Student: The target is a bacterial DUF1844 domain-containing protein, with this sequence: MSAGDERDVHFLGLVFSLHAAAMQQLGKLVSPLSGQTERDLGAARQTIDLLESLSRKTRGNLSRDEERALQDILTQLRLNYVDERKKGETTPAPDAATEAPRAASDSAD

The starting minibinder is: SRTPAERRELIPFLRGRLPASEELREIADLVVEEDPTGEARLKRRQVNAALDYNDRKARRRIRELEALNAQ

This is the structural model for those sequences.
Amino acid sequence: MSAGDERDVHFLGLVFSLHAAAMQQLGKLVSPLSGQTERDLGAARQTIDLLESLSRKTRGNLSRDEERALQDILTQLRLNYVDERKKGETTPAPDAATEAPRAASDSAD
Amino acid sequence: SRTPAERRELIPFLRGRLPASEELREIADLVVEEDPTGEARLKRRQVNAALDYNDRKARRRIRELEALNAQ
């Protein structure tokens, strides 16, 4: 009846593996297999969606440490994902003067 | 482009990320203590690297927002 109070290191290991995968897909960690960053925002979104699904599916059945880890990781990944998407909305400026606006609405004047 | 009111809300949110990172480091240590494998130690190393990146980013943003508030 109270199995959800006990810390499950295998569940936490899964959460940490997904955290690392998402950070690699965001280009912020080097992949241990390739030795390089592997930026893929579509894959990062899918990994975040998976963690969100785990959060819903395990609701009411996590220990305090598991709940904290999962929610803190989701908060961090969402912030990083938004920041990386904003970078993809602008073209790289070669020397600065021709930098494209991120969104037309902010500088329509 | 943020208003002073938006900066006042964002700074405490970013400051809250730092103790959250410390909690995650502690939890990652507990996982290695209970499952002391090379795989678990690699996962801890990756978690710590991600937290170091996030903490540096949060501290930089806090400094930038505080400088704007001082103007």

All structures and binding outcomes here are predictions from modeled complexes, not measurements.

What happens with I27R and V31A?

Tutor: The design ranks far lower, and no reliable complex emerges. In the starting binder, Ile27 and Val31 on helix 1 cover the target's Leu12 and Phe16, with Val31 also reaching target Val9. Putting a charge on this hydrophobic patch while shrinking a neighbor probably spoils the fit. The start remains the working design.

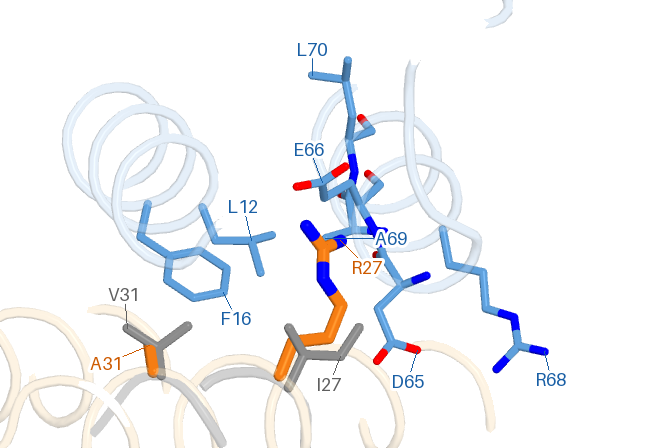
I27R and V31A overlaid on the earlier pose near target Leu12 and Phe16, with old side chains gray, new ones orange and target residues blue. Dashes in these pictures mark polar contacts in a single prediction; the text goes by what most predictions agree on, which may be fewer bonds.

Student: What about L30A, D35N and K43H?

Tutor: Predicted binding is improved. On helix 2, the binder's His43 gives up the lysine's hydrogen bond to target Ser17 but lies against target Gly13, Phe16 and Ser17, a surface that may suit a flat ring. Binder Ala30 largely withdraws from target Arg7, and Asn35, in a loop, settles against target Val9 without the aspartate's charge. The credit is shared, and all three mutations enter the working design.

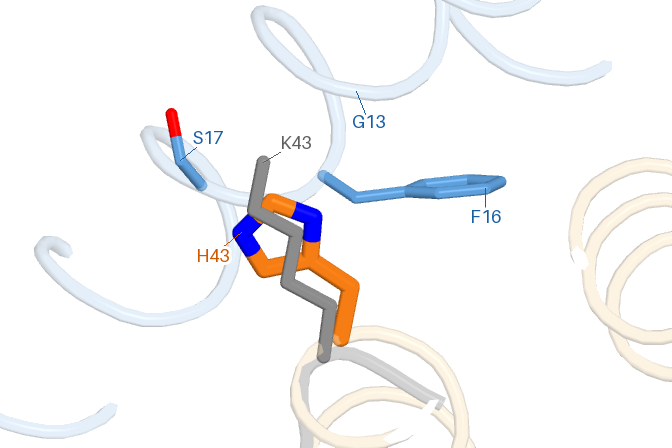
K43H beside target Gly13, Phe16 and Ser17.

Student: How do F13M, L24W and V47N fare?

Tutor: They make a much poorer predicted binder, with no dependable pose. The working design's Phe13 rests on target Leu79, its Leu24 sits among target Phe16, Ala69 and Ile73, and its Val47 also meets Phe16. Tryptophan may be too bulky and asparagine too polar for that cluster, so we keep the working design.

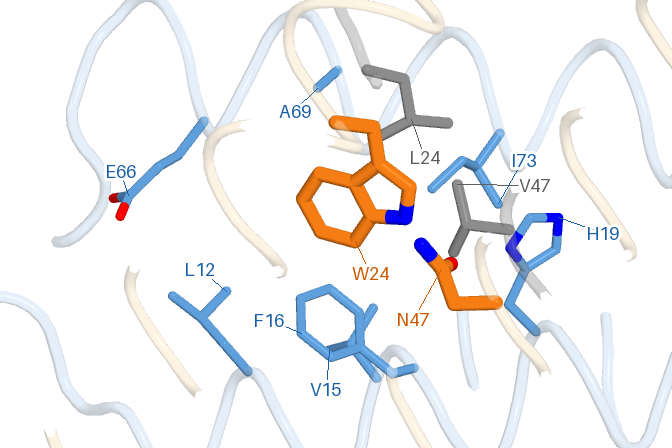
L24W and V47N around target Phe16, Ala69 and Ile73.

Student: And L14I, A50E and K57L?

Tutor: Predicted binding is greatly reduced, and the placement is uncertain. Binder Leu14 has no consistent target partner, but Ala50 lies against target Met23, an awkward neighbor for a carboxylate. Binder Lys57 hydrogen bonds to target Asn80 and forms a salt bridge with Asp83, and leucine can do neither. None is kept.

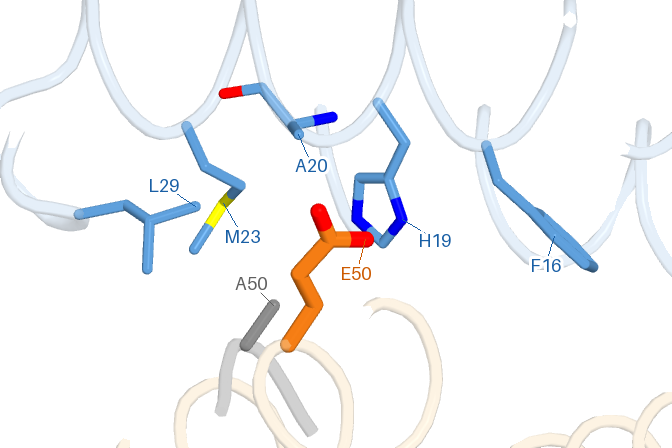
A50E near target His19, Ala20 and Met23.

Student: What comes of S1H, H43K and K57R?

Tutor: Predicted binding is essentially unchanged, though the pose shifts. The binder's Arg57 keeps the salt bridge to target Asp83 but drops the bond to Asn80. Its Lys43 trades the ring's contact with target Phe16 for hydrogen bonds to Ser17 and the Gly13 backbone, while binder His1 finds no partner. These exchanges seem tolerated together, and the working design stays.

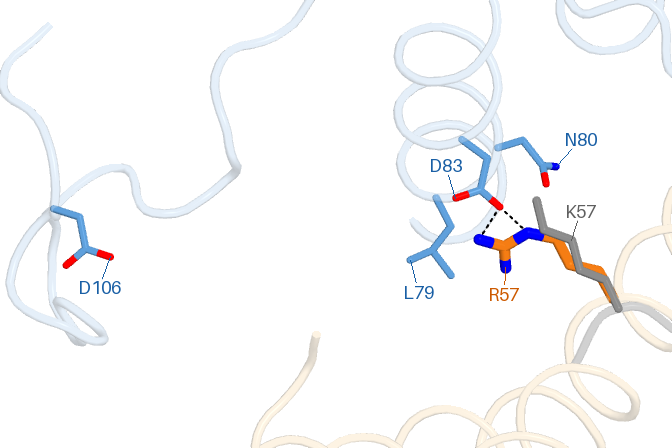
K57R beside target Asn80 and Asp83.

Student: Suppose we make F13E, L24I and Y53F.

Tutor: That design ranks much lower, in a shifted pose. Binder Glu13 loses the phenylalanine's hold on target Leu79. Binder Ile24 meets target Asp72 in place of Phe16, Ala69 and Ile73, while Phe53 still touches target Lys28. The lost hydrophobic contacts are the likely cost, and the mutations are dropped.

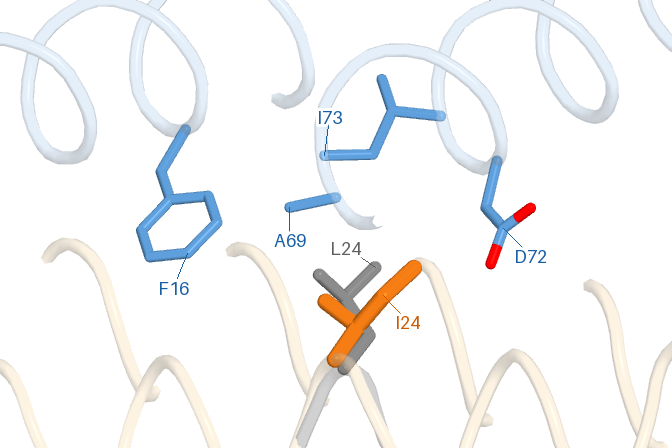
L24I near target Phe16, Ala69, Asp72 and Ile73, with the old binder overlaid on the new pose.

Student: What do I27V, E34L and Y53F do?

Tutor: Predicted binding is reduced, and the binder moves. Its shorter Val27 retains target Leu12 but no longer reaches Asp65 or Ala69. Its Leu34 keeps target Val9 but forfeits the glutamate's salt bridge to Arg7. Binder Phe53 adds a contact with target Met23, apparently too little to compensate, so nothing carries forward.

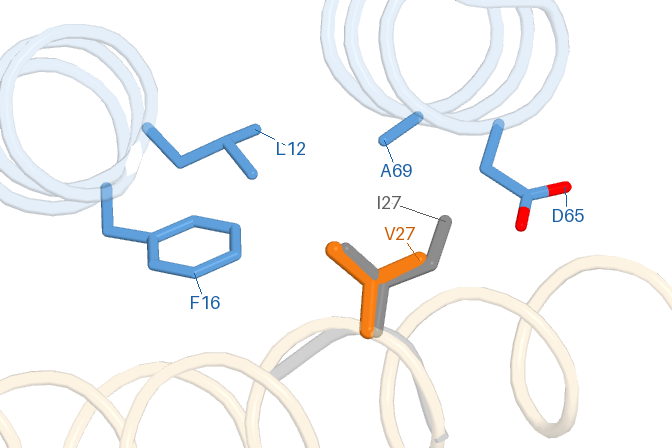
I27V among target Leu12, Phe16, Asp65 and Ala69.

Student: How about R2K, A30K and K57E?

Tutor: This is a poorer predicted binder. Its Lys30 gains a salt bridge to target Asp65 but presses against the positive Arg7, and its Lys2 likewise approaches target Lys86. Binder Glu57 loses both target Asn80 and Asp83, as one might expect of an acid facing an acid. The working design stands.

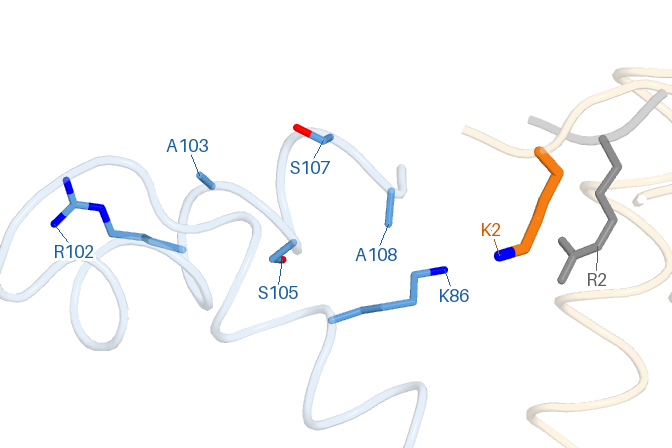
R2K near target Lys86 and Arg102.

Student: What if we combine L14N and K57I?

Tutor: The design ranks far lower and has no trustworthy pose. Binder Ile57 cannot replace the lysine's polar links to target Asn80 and Asp83. Binder Leu14 has no regular target contact, so any harm from asparagine there might come through the binder's own fold. Both are left out.

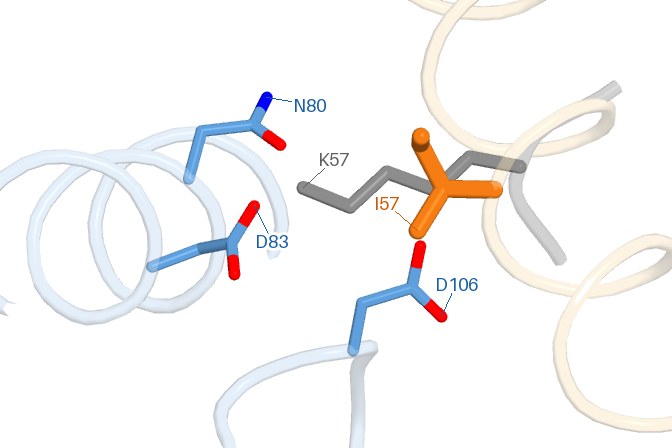
K57I overlaid on the earlier pose, near target Asn80 and Asp83.

Student: And E23S with K57N?

Tutor: Predicted binding is reduced. The binder's Glu23 forms a salt bridge with target Arg68, which serine only brushes. Its Asn57 just grazes target Asp83 and misses Asn80, suggesting that polarity without length or charge is insufficient. We stay with the working design.

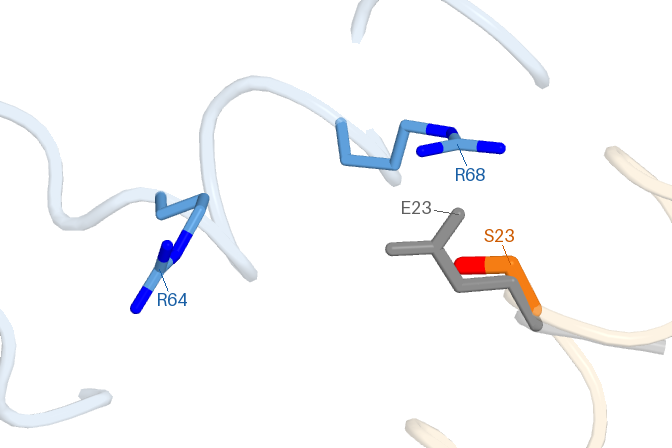
E23S near target Arg64 and Arg68.

Student: Where do F13Y and A30L land?

Tutor: The design ranks lower. Binder Tyr13 keeps target Leu79 but loses the phenylalanine's contact with Pro101. Binder Leu30 returns to target Arg7, while Glu23 loses its close fit against target Arg68. These modest changes do not clearly explain the result, and neither mutation stays.

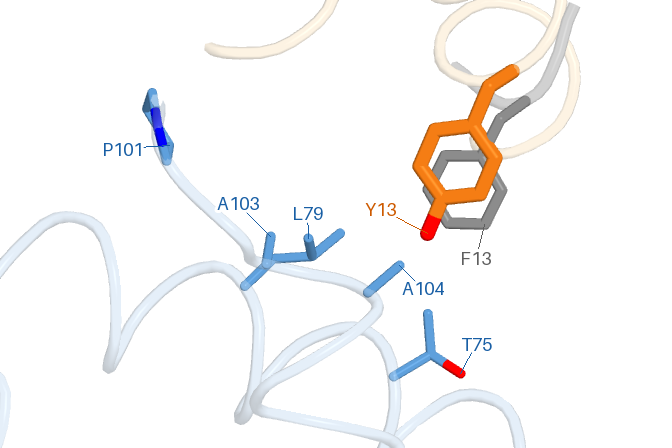
F13Y near target Thr75, Leu79 and Pro101.

Student: What happens with L24D and N54L?

Tutor: We get a far poorer predicted binder, without a credible complex. Binder Asp24 would bring a charge into the hydrophobic site at target Ala69 and Ile73. Binder Leu54 cannot make the asparagine's hydrogen bonds to target Gln76 and Asn80. Either mismatch could be costly, and both are discarded.

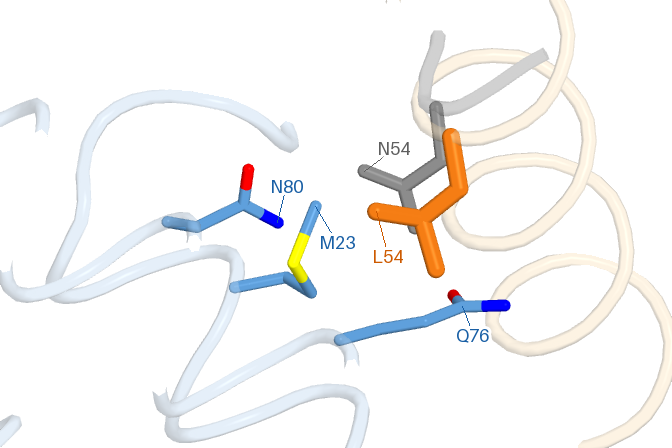
N54L overlaid on the earlier pose, near target Met23, Gln76 and Asn80.

Student: What about S21Q and E26R?

Tutor: This design ranks higher. Neither original side chain engages the target consistently. Now binder Arg26 forms a salt bridge with target Asp65, despite the positive Arg7 and Arg68 nearby, and binder Gln21 lightly touches target Asp72 and Gln76. The longer side chains plausibly extend the interface, and both join the working design.

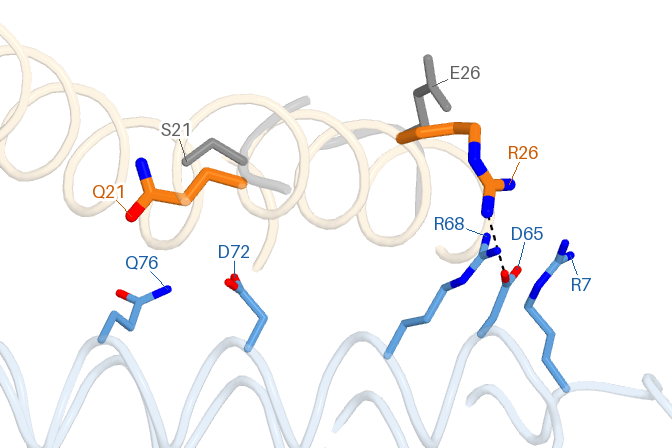
E26R and S21Q near target Asp65, Arg68, Asp72 and Gln76.

Student: How do R2N, F13M and A50D turn out?

Tutor: Predicted binding is sharply reduced. Binder Asn2 removes a possible repulsion with target Lys86, but Met13 loses target Leu79, and Asp50 sets a charge against the nonpolar target Met23. The salt bridges from binder Arg17 to target Asp72 and from binder Glu23 to target Arg68 also disappear. The working design remains.

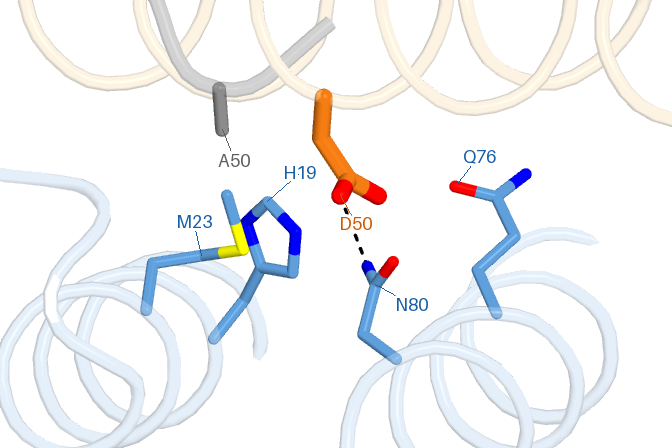
A50D near target His19 and Met23.

Student: And V31L with N54T?

Tutor: The design ranks much lower. Binder Leu31 still meets target Val9, Leu12 and Phe16, but its bulk may displace its neighbors, since binder Ile27 loses Leu12 and Glu34 loses Val9. Binder Thr54 touches target Gln76 without the asparagine's hydrogen bonds to it and Asn80. We keep neither.

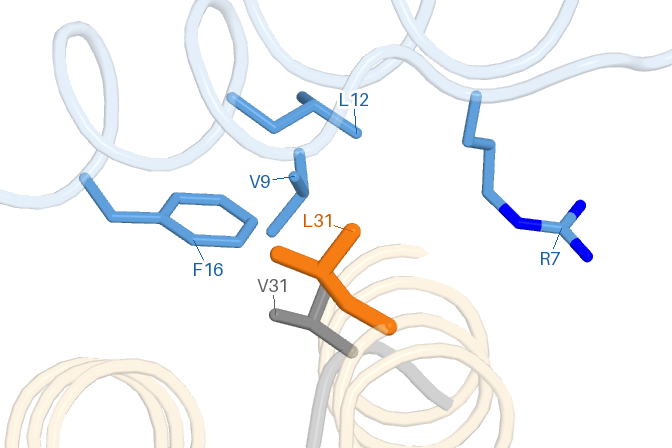
V31L among target Val9, Leu12 and Phe16.

Student: What do P19E and L51S give?

Tutor: They give a better predicted binder and become part of the working design. Neither new residue has a lasting target contact, and the old Leu51 only skims target Gln76. Elsewhere, binder His43 gains a hydrogen bond to target Ser17 and Ala20 meets target Asp72, although binder Arg17 loses its salt bridge to Asp72. The contacts offer no direct explanation. Removing a proline might relax helix 1, but that is an inference.

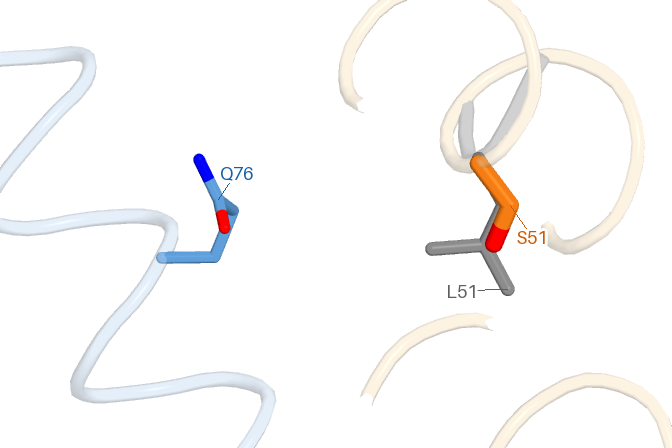
L51S near target Gln76.

Student: What about R17V and A50L?

Tutor: Predicted binding is greatly reduced. The binder's Arg17 lies along target Thr75 and Leu79 and hydrogen bonds to Gln76 and the Asp72 backbone, whereas valine hardly reaches that surface. Binder Leu50 adds target His19 and Leu29 to its Met23 contact, yet binder Gln46 loses target Ala20, perhaps through crowding. Both mutations are set aside.

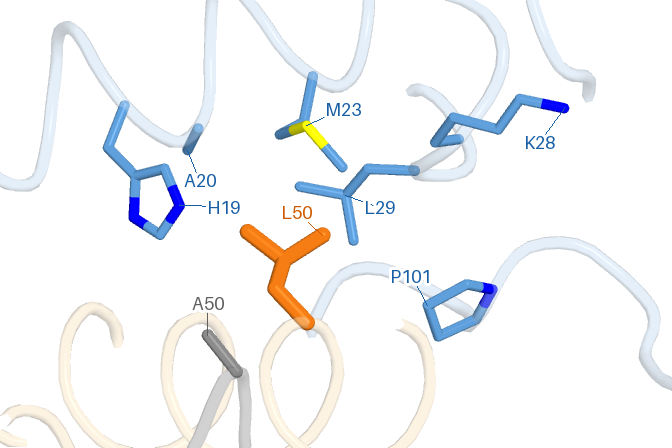
A50L among target His19, Met23 and Leu29.

Student: How do L24V, I27Y and R61E compare?

Tutor: The design ranks lower than the working design. Binder Val24 keeps target Ile73 but loses Ala69. Binder Tyr27 retains target Asp65, Arg68 and Ala69 but leaves Leu12, and the salt bridge from binder Arg26 to Asp65 vanishes. Binder Glu61 also brings a negative charge near target Asp83. None carries forward.

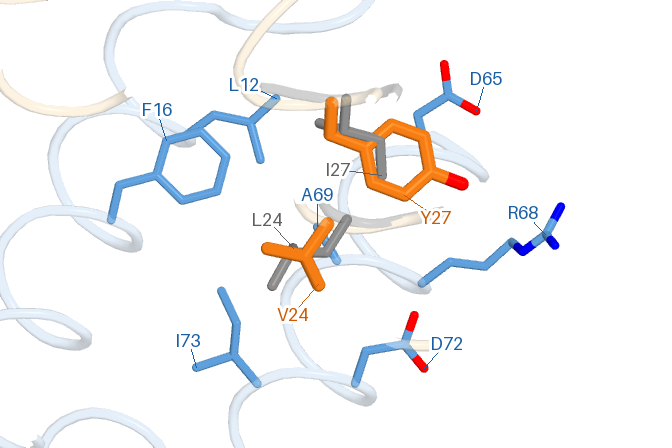
I27Y and L24V near target Leu12, Ala69 and Ile73.

Student: Which design is best overall?

Tutor: The working design with P19E, S21Q, E26R, L30A, D35N, K43H and L51S. It ranks far higher than the start, and its interface is confidently predicted: SRTPAERRELIPFLRGRLEAQEELRRIADAVVEENPTGEARLHRRQVNAASDYNDRKARRRIRELEALNAQ

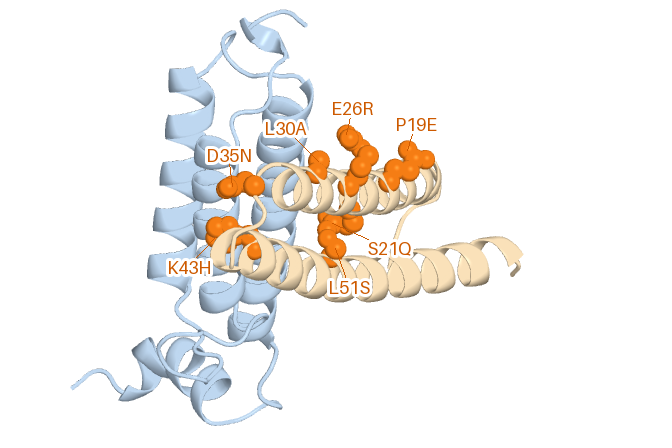
The final complex, with the target pale blue, the binder pale orange and side chains that differ from the start as orange spheres.

Student: So what does this target want from a binder?

Tutor: The predictions favor closely fitted hydrophobic side chains bordered by polar links, though the mutations come in groups, so individual roles are inferred. Binder Leu24, Ile27, Val31 and Val47 cover the target surface formed by Val9, Leu12, Phe16, Ala69 and Ile73. Binder Phe13 holds target Leu79, and the small Ala50 fits against target Met23.

Around these, the predictions favor binder Arg17 reaching target Gln76 and the Asp72 backbone, Arg26 pairing with target Asp65, and Glu34 pairing with target Arg7. On helix 2, they favor histidine or lysine at 43 near target Ser17, asparagine at 54 for target Asn80, and lysine or arginine at 57 for target Asp83.

They disfavor charges on the hydrophobic surface, changes of size or branching at binder positions 24, 27 and 31, larger side chains at 30 and 50, and replacements that give up the polar links at 17, 54 and 57.